User: The target is a 3-hydroxyacyl-ACP dehydratase from Solidesulfovibrio: MSELNKAILAASRGDARMERDGWVCREFVFREDFPGFDGHFPNYPVLPAIIQMMAGASLTASWLGRIPEVCQVKNAKFMAPIHPNAVVHIHARAQGLETAEIRVLLGDRLAATFTLGFSLAV

My starting minibinder is: NNYPGELVDEFEVRGVKVRVTREAEKELRVEIEREGSLERVLVVSAYLTRLILRYDVTLNIIIRPAR

Backbone model:
């Protein structure tokens, strides 16, 4: 597991929870010292879209058994910036064999939505 | 005017190649080719965030290892 994936999982609060209709949910808090904020941006730290994608991928391990390699992100919309110490809930659901639907919530506000495509290459 | 197929941007930084093309008025395709692990894509994270904040667009992102 990469050092960045370890840092993302360390930002999680509690275990991933199975919910209705195949959704898995997990809470994250990314503090000021989270390495993903480095250089992003001076005096205005914003959680990178790539970190949100990787955090979503970490939830797919709940049914895949390991964190997959992301090769596509489809229909990505980012509607609100995420700052340090915000409580973020990430929801993931399998869509197909190699795709997952991801929603990123900031309280009751949808901050991002996208579909991950990954390779299970055999 | 913005048109389908328009080349919006193209560059390379530290082994990560990026090509941005328009698929529709509010839809961009971002092709990323990188050497090494997926974490390499973080070198363009600030660019992607600025792209998102600057435009009201949907992104379709494709990430490939270098060949």
């Amino acid at each position: 597991m990469s050092e960045l994936n370890k840092a993302i999982l360390a930002a999680s609060r509690g275990d991933a929870r199975m919910e209705r209709d195949g959704w898995v949910c997990r809470e994250f808090v990314f503090r000021e010292d989270f390495p993903g904020f480095d250089g992003h941006f001076p005096n205005y730290p914003v959680l990178p879209a790539i970190i949100q994608m990787m955090a979503g991928a970490s939830l797919t391990a709940s049914w895949l058994g390991r964190i997959p390699e992301v090769c596509q992100v489809k229909n990505a919309k980012f509607m609100a910036p995420i700052h340090p110490n915000a409580v973020v809930h990430i929801h993931a659901r399998a869509q197909g064999l190699e795709t997952a639907e991801i929603r990123v919530l900031l309280g009751d506000r949808l901050a991002a939505t996208f579909t991950l495509g990954f390779s299970l290459a055999v | 005017n913005n048109y389908p197929g328009e080349l919006v941007d193209e560059f390379e930084v530290r082994g990560v190649k990026v090509r941005v093309t328009r698929e529709a008025e509010k839809e961009l395709r971002v092709e990323i080719e990188r050497e090494g692990s997926l974490e390499r894509v973080l070198v363009v994270s600030a660019y992607l965030t600025r792209l998102i904040l600057r435009y009201d667009v949907t992104l379709n992102i494709i990430i490939r290892p270098a060949r």

Where do they meet?

Expert: The binder's first helix lies against target Ile50 and the loop carrying His40 and Phe41. Its fourth strand pairs with the target strand running from Cys71 to Phe78. All structures and outcomes here are computed, with no measurements behind them.

User: Binder Leu38, in the helix, rests against target Val70. Would L38F be a step backward in predicted binding?

Expert: No, a step forward. Phe38 keeps Val70 and reaches target Met54, so the larger ring probably fills more of this hydrophobic patch. This becomes the working design.

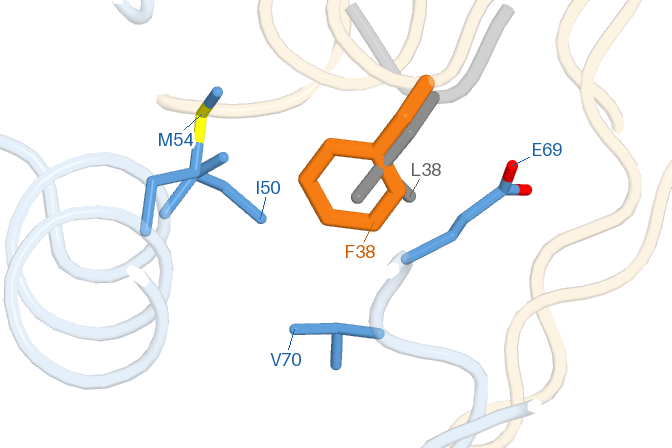
L38F near Ile50, Met54, Glu69 and Val70, with the old side chain gray, the new one orange and target residues blue. Here and below, any dashes link polar atoms that lie close in one sampled model; only those that persist from model to model count as bonds in the text.

User: In the helix, Ser45 touches target Pro48, and Leu48 touches target Ile50. Does S45T+L48R compromise predicted binding?

Expert: Yes, severely, and the model finds no reliable placement for the binder. A charge beside Ile50 or a branched side chain at 45 may fit poorly, but their effects can't be separated.

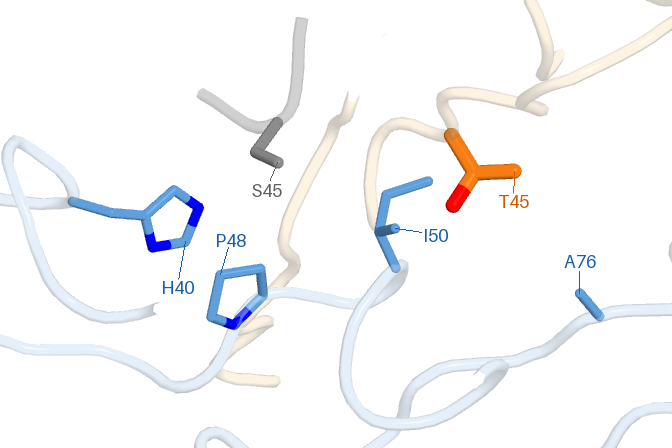
S45T overlaid on the earlier pose, near target His40, Pro48, Ile50 and Ala76.

User: Strand residue Ile63 lies against target Cys71, and their backbones hydrogen-bond. Is I63V predicted to bind worse?

Expert: No, they're comparable. Valine keeps both interactions, so the extra carbon seems dispensable. The working design keeps Ile63.

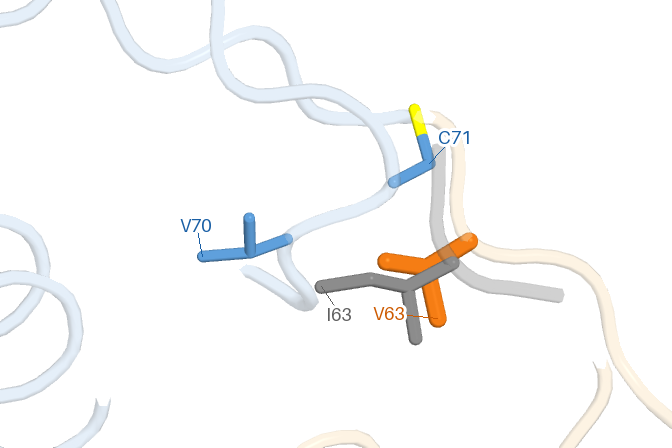
I63V beside target Val70 and Cys71.

User: Along that strand, Leu59 pairs with the backbone of target Asn75 and Ala76, while Ile61 pairs with and touches target Val73. Which is predicted to bind more tightly, L59N+I61F or the working design?

Expert: The working design, by far. The variant has no dependable pose. Polar asparagine may weaken the strand, or the ring may crowd its neighbors.

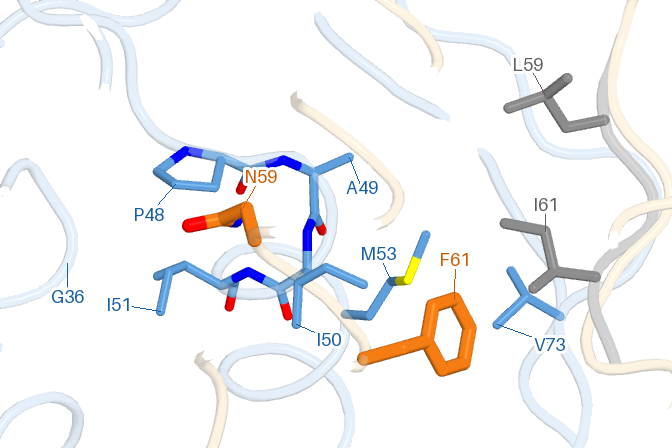
L59N+I61F overlaid on the earlier pose, near target Ile50, Met53 and Val73.

User: Arg34, on the third strand, forms a salt bridge with target Glu69. Helical Thr49 hydrogen-bonds to target His40 and touches Phe41. Would dropping R34A+T49I mean missing a better binder?

Expert: No, predicted binding declines sharply. Ala34 makes no lasting contact, and Ile49 meets target Ala49 and Phe78 instead of the loop. Losing threonine's hydroxyl may matter, though neither substitution is isolated.

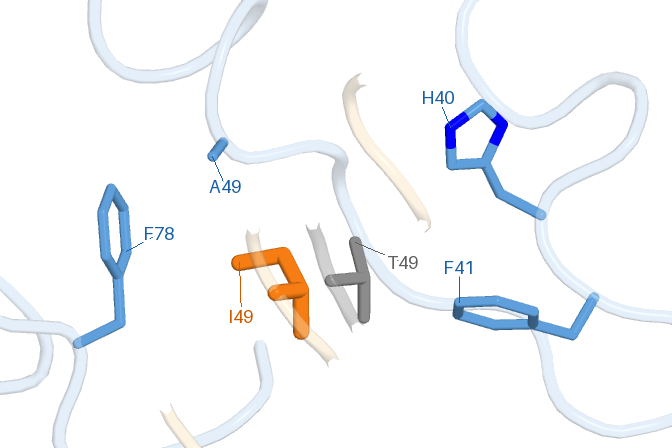
T49I among target His40, Phe41, Ala49 and Phe78.

User: Helical Ala46 sits against target Phe41. Is A46D predicted to be tighter or looser?

Expert: Looser. Asp46 touches both His40 and Phe41 of the target, so lost contact isn't the explanation. A carboxylate beside an aromatic ring may be costly in this setting.

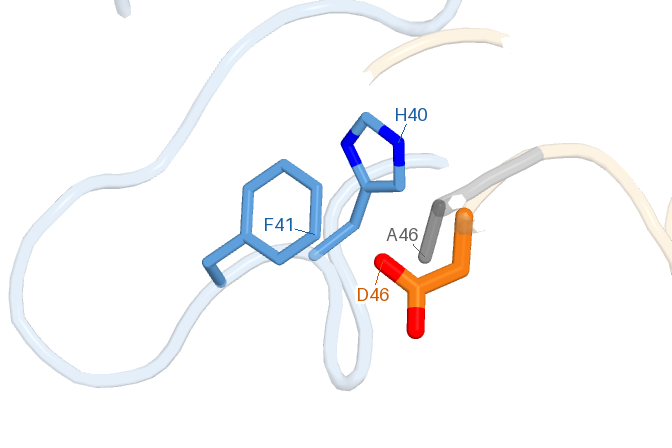
A46D beside target His40 and Phe41.

User: Back to Arg34 and its salt bridge with target Glu69. Would R34M be a step backward?

Expert: No, the predictions make it a step forward, and it becomes the working design. Met34 has no steady hold on the target, so the bridge appears dispensable. Binder Phe38 gains target Ile50, Met53 and a backbone hydrogen bond to Glu69, but those also appear in unimproved variants, leaving the gain unexplained.

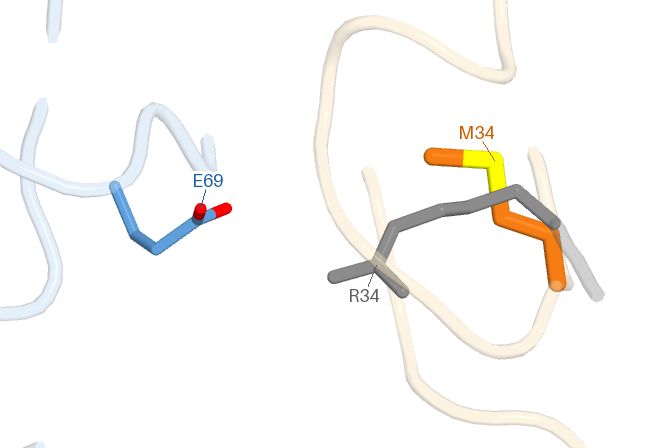
R34M near target Glu69.

User: Ala46 touches target Phe41, which its helix neighbor Arg50 only grazes. Does A46F+R50L compromise predicted binding?

Expert: Yes, it does. Both new side chains lie against Phe41, so extra hydrophobic bulk there is apparently not enough. The contacts don't reveal which substitution hurts.

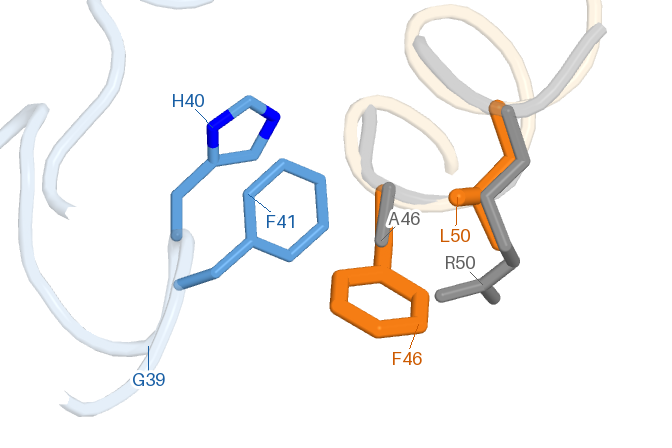
A46F+R50L beside target Gly39, His40 and Phe41.

User: Leu48 sits in the helix, against target Ile50. Is L48P predicted to bind worse?

Expert: Yes, far worse. The proline loses touch with the target, and binder Ser45 and Thr49 lose their hydrogen bonds to target His40. Proline lacks the backbone NH a helix needs, so it probably distorts this stretch.

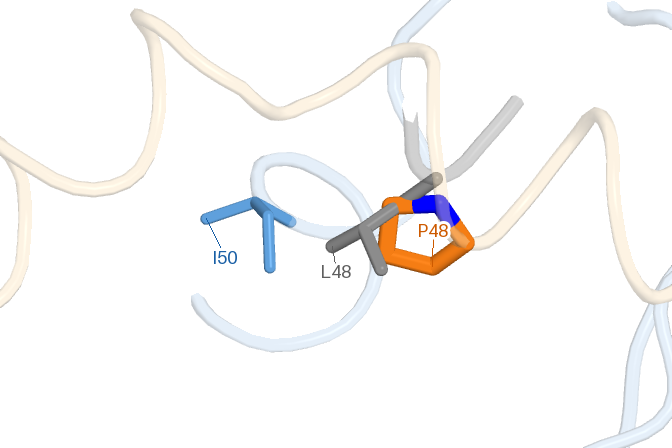
L48P near target Ile50.

User: Phe38 now touches target Ile50, Met53, Met54, Val70 and Val73, with a backbone hydrogen bond to Glu69. Strand residue Ile62 brushes target Cys71 and Gln72. Which is predicted to bind more tightly, F38M+I62R or the working design?

Expert: The variant, which becomes the working design. Met38 keeps Ile50, Met53, Met54 and Val70, while Arg62 only skims Cys71. Binder Ala46 gains a backbone hydrogen bond to target His40. Flexible methionine may let the helix settle, and arginine may suit an exposed position, but neither can take sole credit.

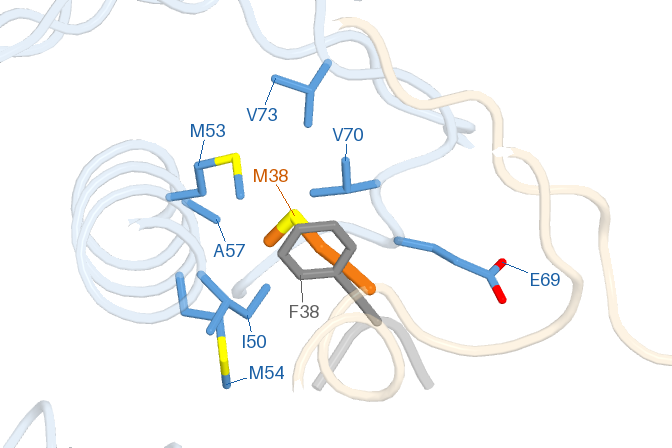
F38M in the target patch around Ile50, Met53, Met54 and Val70.

User: Helical Val41 rests on target Ile50. Would dropping V41R mean missing a better binder?

Expert: No, predicted binding falls steeply. Arg41 only glances off target Ile50, Met54 and Glu69, and binder Met38 loses Ile50 and Met53. A long charged side chain probably disrupts this nonpolar packing.

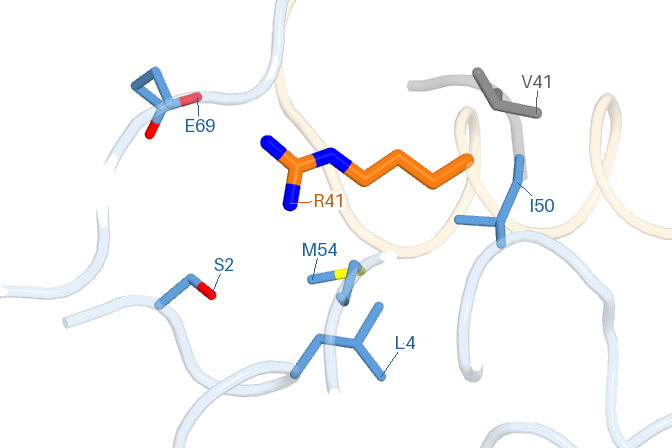
V41R near target Leu4, Ile50, Met54 and Glu69.

User: Met38 nestles among target Ile50, Met53, Met54 and Val70. Is M38R predicted to be tighter or looser?

Expert: Much looser. Arg38 forms a salt bridge with target Glu69 and a hydrogen bond to Val70's backbone, but gives up the hydrophobic packing. The polar bonds apparently can't repay that loss.

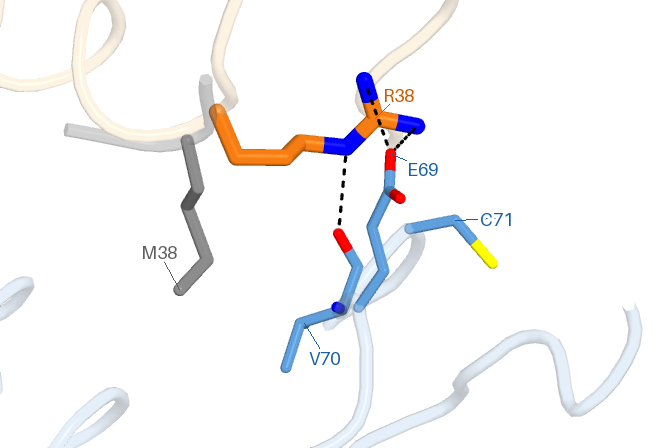
M38R near target Glu69, Val70 and Cys71, with the old binder overlaid on the new pose.

User: Ile63 pairs with target Cys71 and now also touches Val70. Would I63M be a step backward?

Expert: No, in the predictions it's more like standing still. Met63 keeps those contacts and adds target Gln72. The backbone pairing probably matters more than side-chain shape. Ile63 stays.

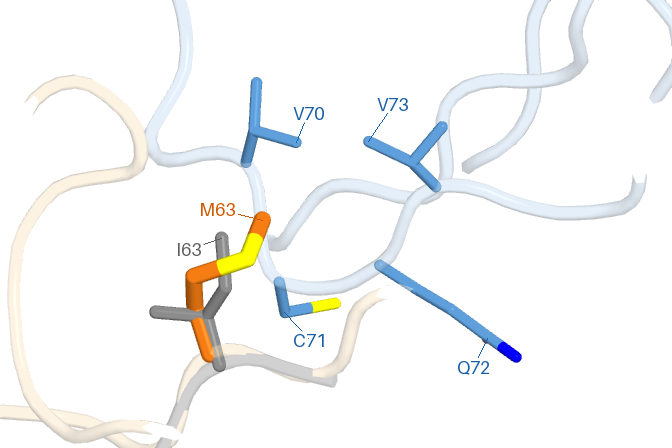
I63M along target Val70, Cys71, Gln72 and Val73.

User: Ile61 pairs with target Val73 and touches both it and Met53. Does I61L compromise predicted binding?

Expert: No, it matches the working design, which stays as it is. Leu61 loses Met53 but keeps the Val73 packing and backbone bond, which seem sufficient.

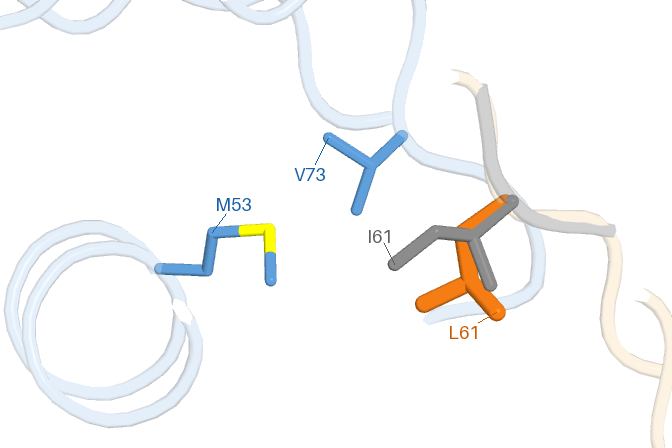
I61L beside target Met53 and Val73.

User: Ala46's backbone hydrogen-bonds to target His40. Is A46H predicted to bind worse?

Expert: No, they're comparable, so Ala46 stays. His46 hydrogen-bonds to the backbone of target Gly39 and lies against Gly39, His40 and Phe41. Binder Leu53 loses target Tyr44, which may offset the gain.

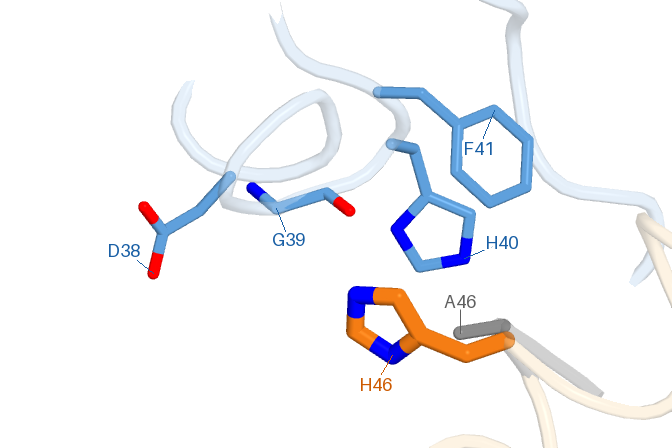
A46H beside target Asp38, Gly39, His40 and Phe41.

User: Met38 fills the hydrophobic patch, and Ile63 touches target Val70 and Cys71. Which is predicted to bind more tightly, M38L+I63V or the working design?

Expert: Neither; they look equivalent, and the working design stands. Leu38 touches target Ile50, Val70 and Val73, while Val63 stays paired with Cys71. Both positions seem to tolerate modest nonpolar swaps.

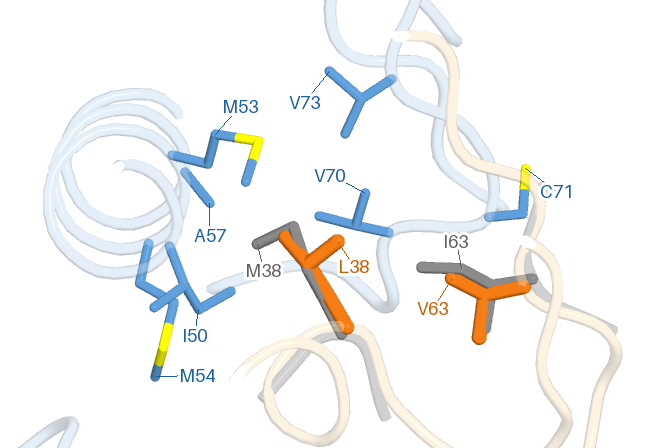
M38L+I63V near target Ile50, Val70, Cys71 and Val73.

User: With Met38 in that patch and Ala46 bonded to target His40, would dropping M38L+A46D mean missing a better binder?

Expert: No, it's predicted to bind about the same. Leu38 keeps methionine's partners, and Asp46 touches target Phe41. The hydrogen bond to target His40 from binder Ser45 gives way to one from Thr49. Aspartate hurt earlier, so its cost apparently depends on the surrounding design.

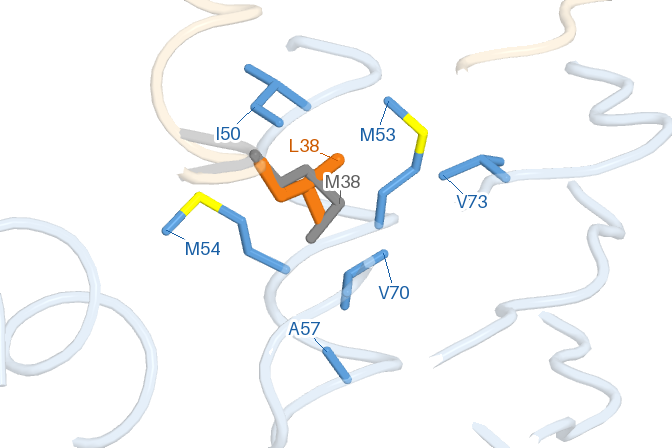
M38L among target Ile50, Met53, Met54 and Val70.

User: Which design comes out best overall?

Expert: The one carrying R34M+L38M+I62R, with a confidently modelled interface and far better predicted binding than the start: NNYPGELVDEFEVRGVKVRVTREAEKELRVEIEMEGSMERVLVVSAYLTRLILRYDVTLNIRIRPAR

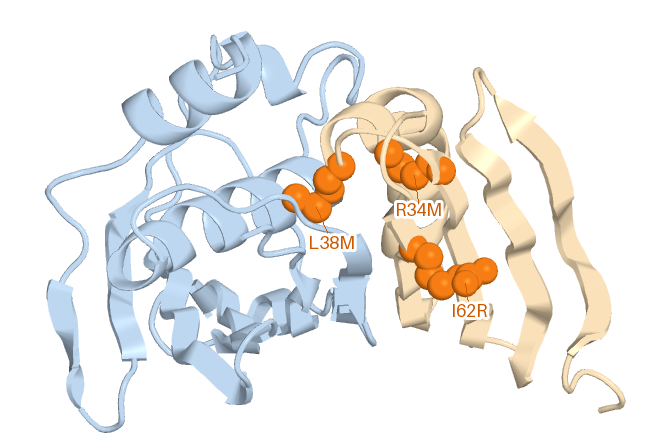
The whole final complex, with the target pale blue, the binder pale orange and side chains that differ from the start as orange spheres.

User: What does this target want from a binder?

Expert: The predictions favor nonpolar side chains at binder positions 38 and 41, against the patch around target Ile50, Met54 and Val70. Methionine, phenylalanine and leucine all serve at 38, with valine at 41. They also favor an unbroken helix presenting small polar Ser45 and Thr49 to the target's His40 loop, with alanine or histidine at 46.

The binder's strand should keep its backbone pairing along target Cys71 to Ala76, with leucine at 59, isoleucine or leucine at 61, and isoleucine, valine or methionine at 63. Position 62 accepts arginine, and 34 does better with methionine than with its salt bridge.

The predictions argue against arginine at 38 or 41 and proline at 48, and make aspartate at 46 a risk. They also disfavor S45T+L48R, L59N+I61F, R34A+T49I and A46F+R50L, though only as pairs.